The target is an ArsR regulatory protein from Bacillota, or possibly one domain of it, and the starting design is a 66-residue minibinder.

Target sequence: MIIINNKDINKLSELFQLLAEKNRLKILFALEAEPLSVTEITKVTELSQPLVSFHLKALNEAGLIEKFRKSSFVFNKLSDKNLLFLIKSFINFSDGEFEKKENKSDSTFPFPPFCPPWK

Starting design: SIEGMSKDEIAEIILNIEQKLEEEGKMSEEDEEKVERMAEKLLAGRISSEEAIRRFIELVIEVLSQ

Predicted structure:
């Protein structure tokens, strides 16, 4: 069993701060299907090239993406696609907190107090 | 006081100028790291747009005075 220490907490905090930037999330999800060049990322995300390059550098330094050269072009890819799987599971957790309860409207409780009309 | 400009737009301007200075050979690696940390703080909301611009102008003045 591994005990979480302050170093682990700091590491997680830094990771979550990195991922909290919405444009970085857009870039990470843009890379889900295939590696992309900076130009392709700017097109898909509608972000400027300087801003994309800035975020890609930060993601690369954190080890979340890798660069590789193919022919004369540089491409970016996810270091591990499991990252996006984990990020997506946070969406389900958040939806559980913000979604309205449907049990009242979808309740098959057959007997509302005043359904006067007809049976 | 930066009317009508988002933090993304301000960061873009700062990074464009930094990139141009870098291409002209005027930025050390240490200077680039300072700009990047400043842009990170701005986009994370840890400093205001006004503070980011003030710090960037000070850095550019220092860089150009060398």
């Amino acid at each position: 069993m591994i005990i979480i220490n302050n170093k682990d907490i700091n590491k997680l905090s830094e990771l979550f701060q990195l991922l909290a930037e919405k444009n970085r999330l857009k870039i990470l999800f843009a890379l889900e299907a295939e590696p992309l060049s900076v130009t392709e990322i700017t097109k898909v995300t509608e972000l400027s090239q300087p801003l994309v390059s800035f975020h890609l550098k930060a993601l690369n330094e954190a080890g979340l993406i890798e660069k590789f050269r193919k022919s004369s072009f540089v491409f970016n890819k996810l270091s591990d696609k499991n990252l996006l799987f984990l990020i997506k599971s946070f969406i389900n957790f958040s939806d559980g907190e913000f979604e309205k309860k449907e049990n009242k409207s979808d309740s098959t409780f057959p007997f509302p107090p005043f359904c006067p009309p007809w049976k | 006081s930066i009317e009508g400009m988002s933090k993304d737009e301000i960061a873009e301007i700062i990074l464009n100028i930094e990139q141009k200075l870098e291409e002209e050979g005027k930025m050390s690696e240490e200077d680039e790291e300072k700009v990047e940390r400043m842009a990170e703080k701005l986009l994370a909301g840890r400093i205001s747009s006004e503070e980011a611009i003030r710090r960037f102008i000070e850095l550019v003045i220092e860089v150009l005075s060398q």

Every structure and binding effect described here comes from computer modelling, with nothing measured.

The binder meets a largely helical patch of the target with its first two helices. From helix 1, Asp8 hydrogen-bonds to target Asn23 and Glu12 to target Ser48, while Leu15 lies against the target's Pro50, Leu51 and Phe54. From helix 2, Glu36, Ala39 and Leu43 also gather around target Phe54. Two salt bridges join Glu36 to target Lys57 and Glu40 to target Arg24. Each mutant is compared with its parent, the best design so far, and all swaps are in the binder.

The first mutant is Glu33Asp/Glu40Met. Glu33 has no steady contact with the target, while Glu40 pairs with target Arg24. These swaps are predicted to leave a weaker binder, so the parent stays. The mutant has no reliable docked position. Losing the salt bridge could contribute, but the two swaps cannot be separated here.

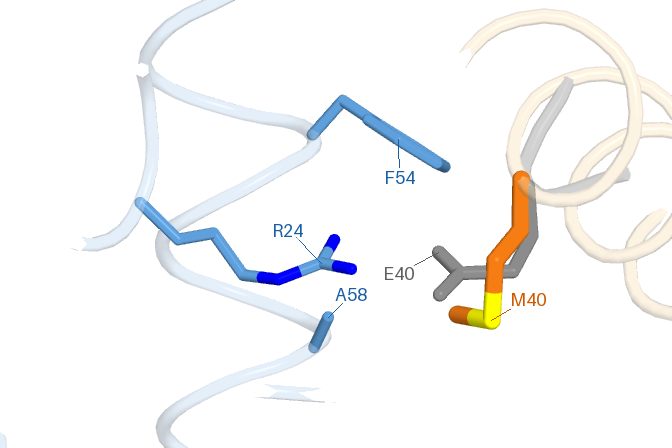
Glu40Met near target Arg24, Phe54 and Ala58, with the old side chain in gray, the new one in orange and the target's residues in blue. The close-ups each come from a single predicted structure, whose polar contacts are dashed; the text goes by what most predictions agree on, which may be fewer bonds.

In Glu36Phe/Ala39Val, both original residues touch target Phe54, and Glu36 also bridges to the target's Lys57 while sitting near its like-charged Glu61. Relative to the parent, the pair strengthens the predicted association and is carried forward. Phe36 covers target Phe54, Lys57 and Ala58, Val39 keeps the Phe54 contact, and Glu12 now reaches target Leu51. More nonpolar cover and less repulsion probably outweigh the lost salt bridge, though neither swap can yet take the credit.

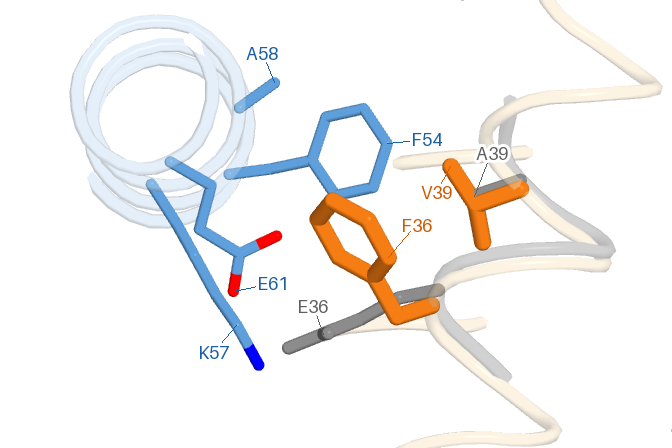
Glu36Phe/Ala39Val beside target Phe54, Lys57, Ala58 and Glu61.

Ala11Phe changes a helix 1 residue that only grazes target Leu51. With it installed, the binder is expected to be far inferior. No convincing complex emerges, which suggests that there is too little room here for a ring.

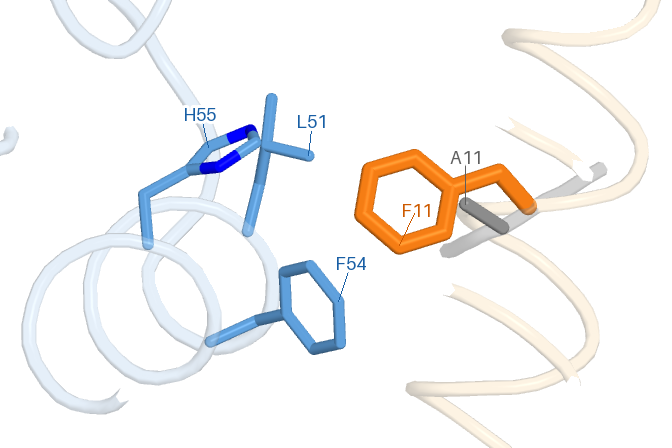
Ala11Phe with target Leu51, Phe54 and His55.

Glu12Asn replaces a side chain that hydrogen-bonds to target Ser48 and rests against both Ser48 and Leu51. The forecast is a probable impairment. Asn12 keeps the hydrogen bond but loses the packing, so the length of glutamate, and perhaps its charge, seems to matter.

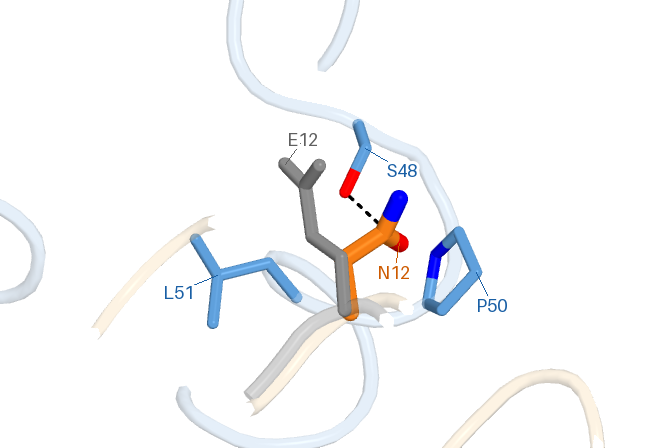
Glu12Asn with target Ser48, Pro50 and Leu51.

Asn16Ser alters a helix 1 residue that, in this parent, just brushes target Pro50. The swap is predicted to give a stronger binder, and the mutant becomes the parent. Ser16 itself touches Pro50 as lightly as before, but Gln19 now hydrogen-bonds to target Gln49 and lies against Pro50, and Glu40 meets target Phe54. The smaller side chain may let the binder settle closer.

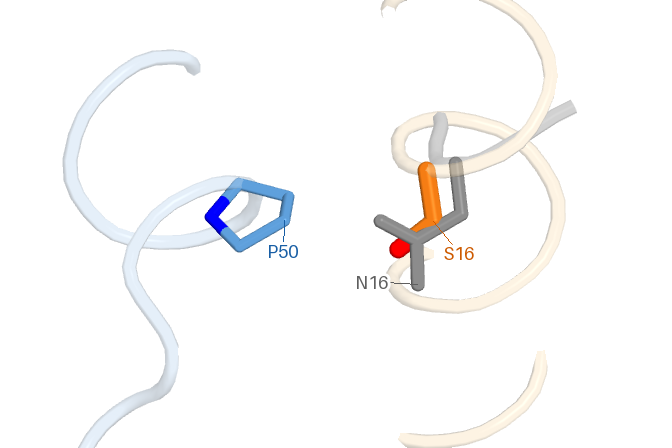
Asn16Ser beside target Pro50.

Gln19Glu changes the residue making those contacts with target Gln49 and Pro50. It weakens the modelled association. Glu19 only skims both, and Glu40 leaves target Phe54. Glutamate has nearly the shape of glutamine, so the likely cause is the added charge or the loss of the amide's ability to donate a hydrogen bond.

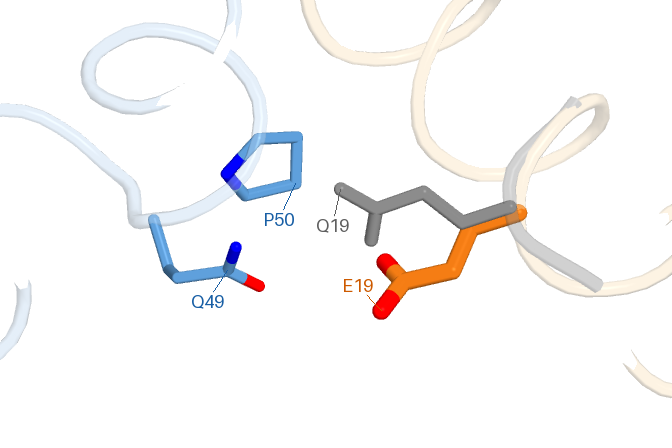
Gln19Glu with target Gln49 and Pro50.

Gln19Asn/Glu33Leu changes the same glutamine along with Glu33, which now sits near the target's like-charged Glu61. With both installed, the binder is expected to be inferior. Asn19 loses the bond to target Gln49 and hardly reaches Pro50, Leu33 finds no stable partner, and Glu40 again leaves target Phe54. The shorter amide may fall short, although Leu33 could share the blame.

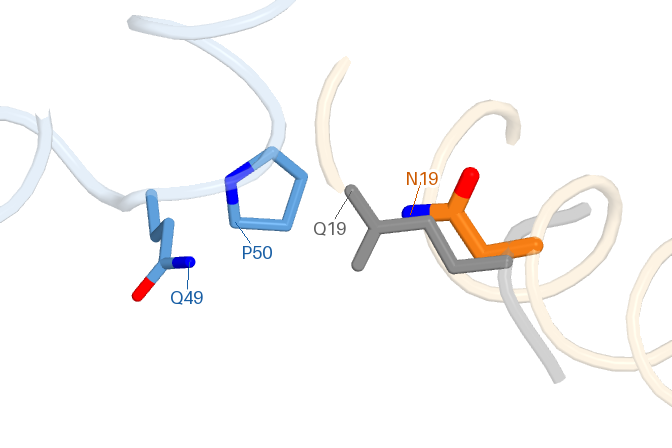
Gln19Asn with target Gln49 and Pro50.

In Asp8Gln/Phe36Lys, the original Asp8 hydrogen-bonds to target Asn23, touches Leu51 and lies near the negative Glu21, while Phe36 covers target Phe54, Lys57 and Ala58. The prediction is a large impairment. The mutant cannot be placed on the target with confidence. It disturbs contacts on both helices at once, and either change might be enough.

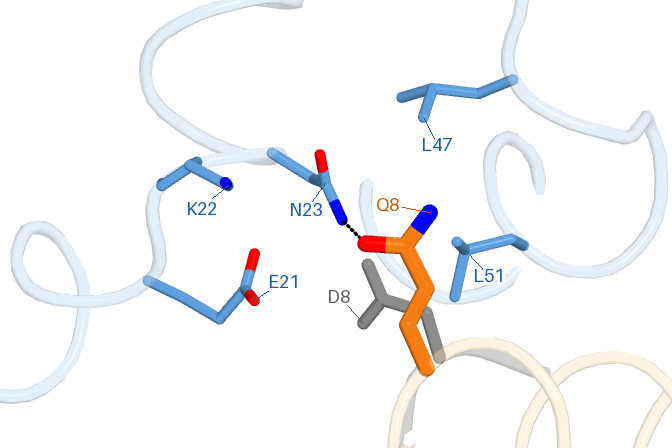
Asp8Gln among target Glu21, Lys22, Asn23, Leu47 and Leu51.

Glu40Met now comes alone, replacing a glutamate that bridges to target Arg24 and touches Phe54. The swap is predicted to leave a stronger binder and is kept. Met40 gives up the salt bridge and lies across target Phe54 and Ala58, probably extending the nonpolar patch beside Phe36. This swap was also in the first mutant, which had a different parent and included Glu33Asp, so its effect appears to depend on context.

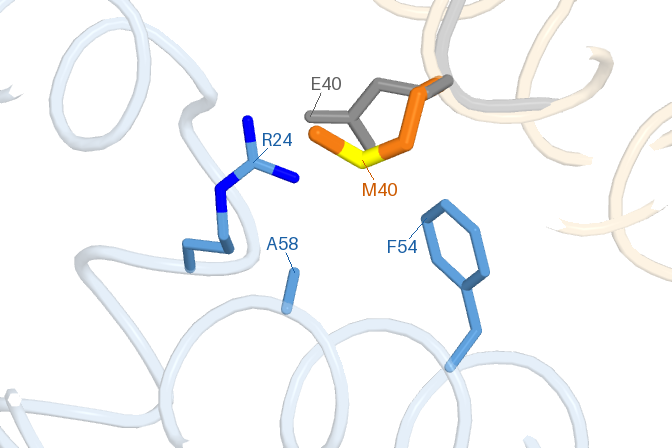
Glu40Met with target Arg24, Phe54 and Ala58.

Glu12Tyr replaces the glutamate that rests on target Ser48 and hydrogen-bonds to it. Relative to the parent, the computed association is weaker. Tyr12 spreads over target Ser48, Pro50 and Leu51, but the hydrogen bond is gone and Asp8 loses its contact with Leu51. Broader contact apparently does not repay those losses.

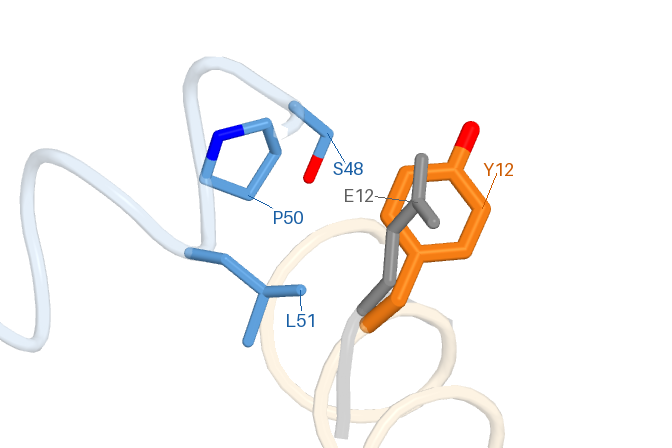
Glu12Tyr with target Ser48, Pro50 and Leu51.

Met40Trp exchanges the side chain lying on target Phe54 and Ala58. The resulting binder is expected to be inferior. Trp40 keeps Phe54 and reaches target Leu18 and Arg24, but gives up Ala58. A flexible methionine probably follows this surface better than a large, rigid ring system.

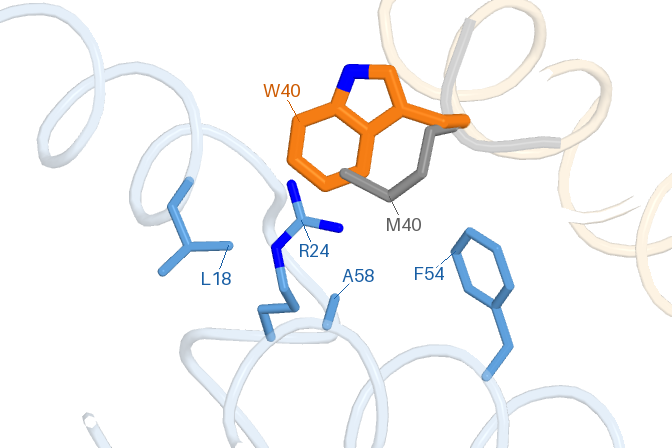
Met40Trp among target Leu18, Arg24, Phe54 and Ala58.

Phe36Lys, this time alone, replaces a ring that now touches target Phe54, Lys57, Ala58 and Glu61. The predicted effect is a severe impairment, with no dependable binding arrangement. Lysine might in principle pair with target Glu61, but it removes the aromatic cover and puts a positive charge near target Lys57. This swap could by itself account for the Asp8Gln/Phe36Lys result, leaving the effect of Asp8Gln unknown.

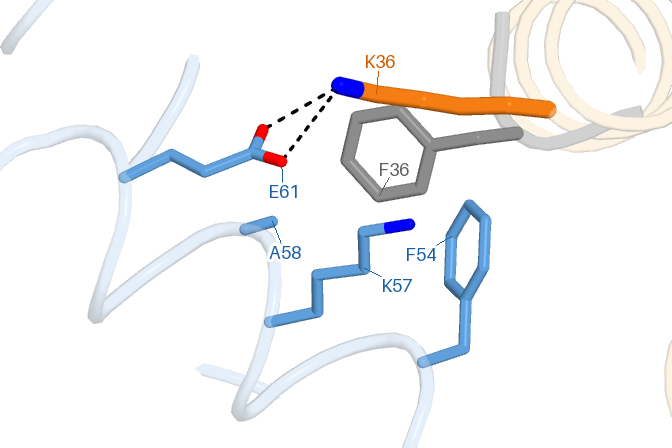
Phe36Lys with target Phe54, Lys57, Ala58 and Glu61.

Glu12Gln/Glu33Gln turns two acids into amides, one bonded to target Ser48 and the other near target Glu61. The pair is predicted to leave a much weaker binder. Gln12 keeps both the hydrogen bond and the packing at Ser48, Gln33 grazes target Lys57, and Gln19 slips off target Pro50. Such small shifts do not explain so large a drop, though the charge at either position may matter.

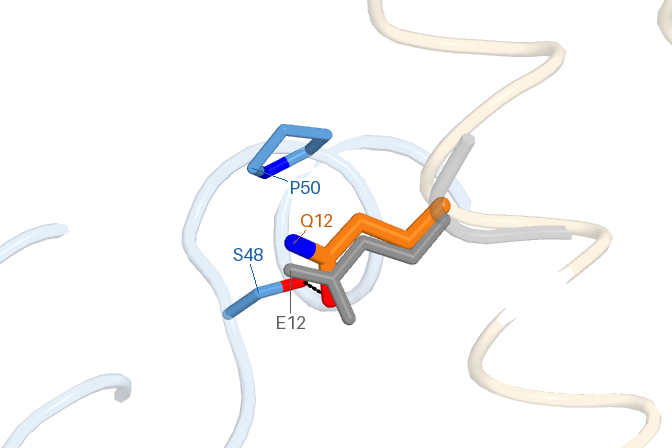
Glu12Gln with target Ser48 and Pro50.

Leu15Trp changes the residue nestled among target Pro50, Leu51 and Phe54. It sharply weakens the modelled association. The mutant finds no trustworthy position, most likely because tryptophan overfills a space that leucine fits.

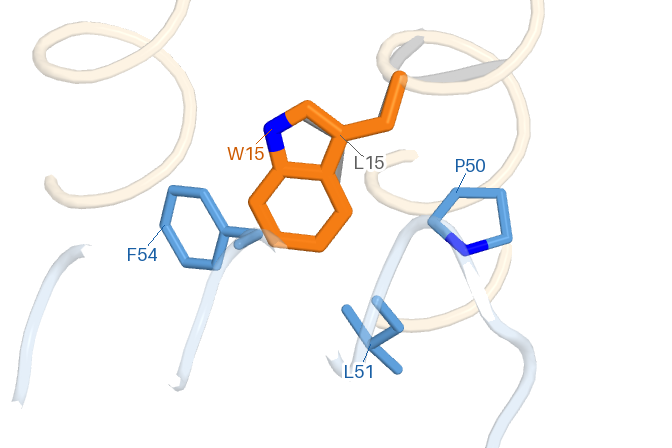
Leu15Trp, laid onto the parent's pose, with target Pro50, Leu51 and Phe54.

Leu15Tyr/Glu33Asp replaces that same leucine together with the glutamate near target Glu61. With these installed, the binder is expected to be far inferior. Tyr15 touches target Ser53 and Phe54 but leaves Pro50 and Leu51, and Asp33 has no lasting contact. Ser16 moves against target Pro50, while Gln19 loses both of its target partners. The ring may be displacing helix 1, though this mutant does not isolate it.

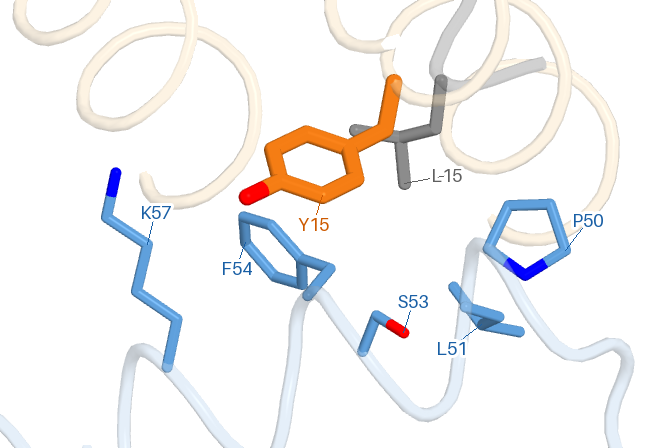
Leu15Tyr among target Pro50, Leu51, Ser53, Phe54 and Lys57.

Glu33Phe replaces a residue whose only notable relation to the target is its nearness to the like-charged Glu61. The forecast is a large impairment. Phe33 makes no steady contact, and Met40 loses target Ala58. Removing an apparent repulsion is evidently not enough, and the contacts do little to explain the size of the loss.

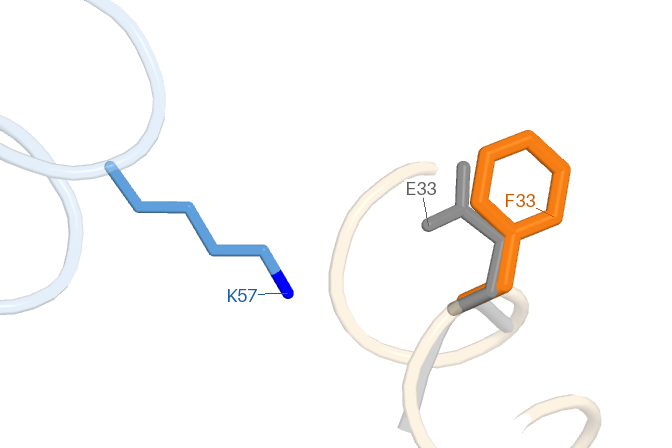
Glu33Phe near target Lys57.

Glu33Asp, now alone, shortens that same side chain near target Glu61. The swap is predicted to leave about as good a binder, and the parent stays. Asp33 holds no steady contact either. Since aspartate is tolerated and every mutant with an uncharged residue here fares worse, the negative charge may help, perhaps through longer-range attraction to target Lys57. The result also points to Tyr15 as the main problem in Leu15Tyr/Glu33Asp.

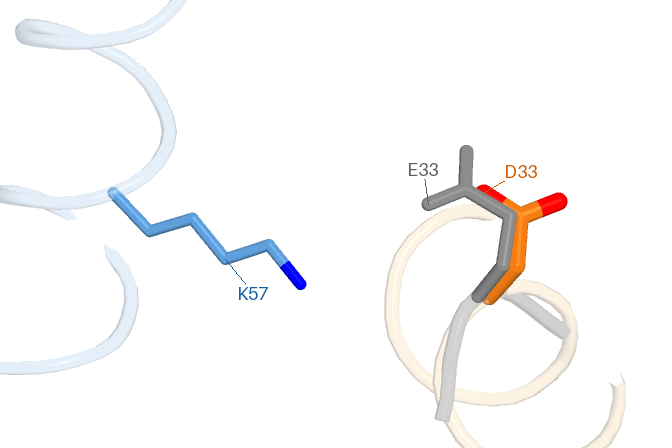
Glu33Asp near target Lys57.

In Ser16Tyr/Met40His, the original serine brushes target Pro50 and the methionine lies on target Phe54 and Ala58. Together the swaps greatly weaken the predicted association. Tyr16 still hardly touches Pro50, and His40 only skims target Arg24 and Phe54, although Glu12 regains target Leu51. Lost nonpolar packing at 40 and added bulk at 16 are both plausible causes.

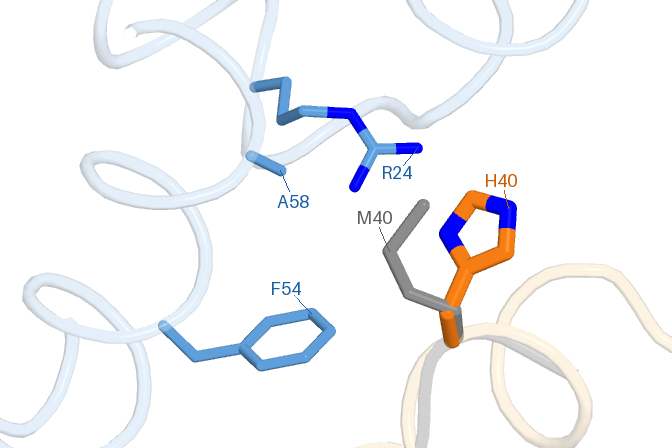
Met40His with target Arg24, Phe54 and Ala58.

Phe36Glu puts the starting residue back in place of the ring on target Phe54, Lys57, Ala58 and Glu61. The binder is expected to prove far inferior. Glu36 recovers the salt bridge to Lys57 but sits near Glu61 again and loses the ring's packing. Gln19 also leaves target Pro50, and Met40 leaves target Ala58. Because Val39 is still present, this isolates the value of Phe36, which seems to steady contacts well beyond its own.

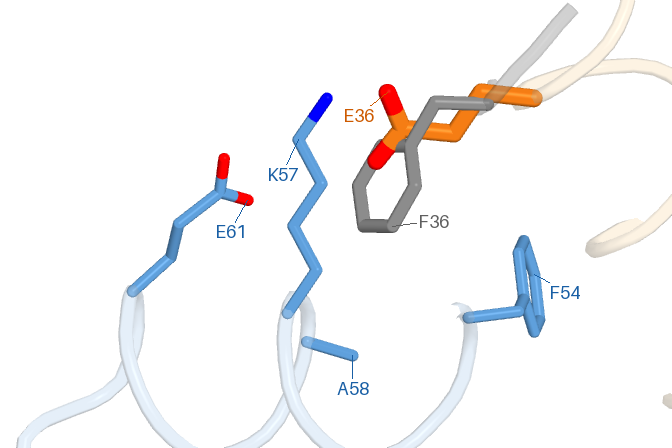
Phe36Glu with target Phe54, Lys57, Ala58 and Glu61.

The best design overall is Asn16Ser/Glu36Phe/Ala39Val/Glu40Met. It is predicted to bind far better than the starting design, and its interface is modelled with confidence.

Final design: SIEGMSKDEIAEIILSIEQKLEEEGKMSEEDEEKVFRMVMKLLAGRISSEEAIRRFIELVIEVLSQ

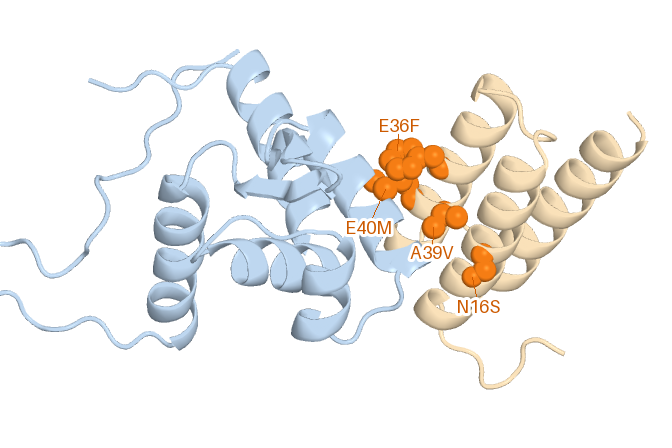
The whole final complex, with the target in pale blue, the binder in pale orange and the side chains that differ from the start as orange spheres.

What the predictions favor for this target is a close-fitting nonpolar cluster around its Phe54. The binder supplies leucine at 15, phenylalanine at 36 and a flexible methionine at 40, with the last two also covering target Ala58. Val39 and Leu43 complete the cluster, though neither is tested alone. In the improved background, packing at 36 and 40 is preferred to the original salt bridges.

Around this core, the predictions favor polar side chains of the right length: glutamate at 12 for target Ser48, glutamine at 19 for target Gln49 and Pro50, and a small serine at 16. Asp8 and the loop residue Arg46 add hydrogen bonds to target Asn23 and Gln17, respectively, although their individual worth is unknown. Position 33 does best with an acid, despite the nearby target Glu61. The changes to avoid are aromatic rings at 11, 12, 15 and 33, tryptophan at 40, an acid at 19, and a charge of either sign at 36.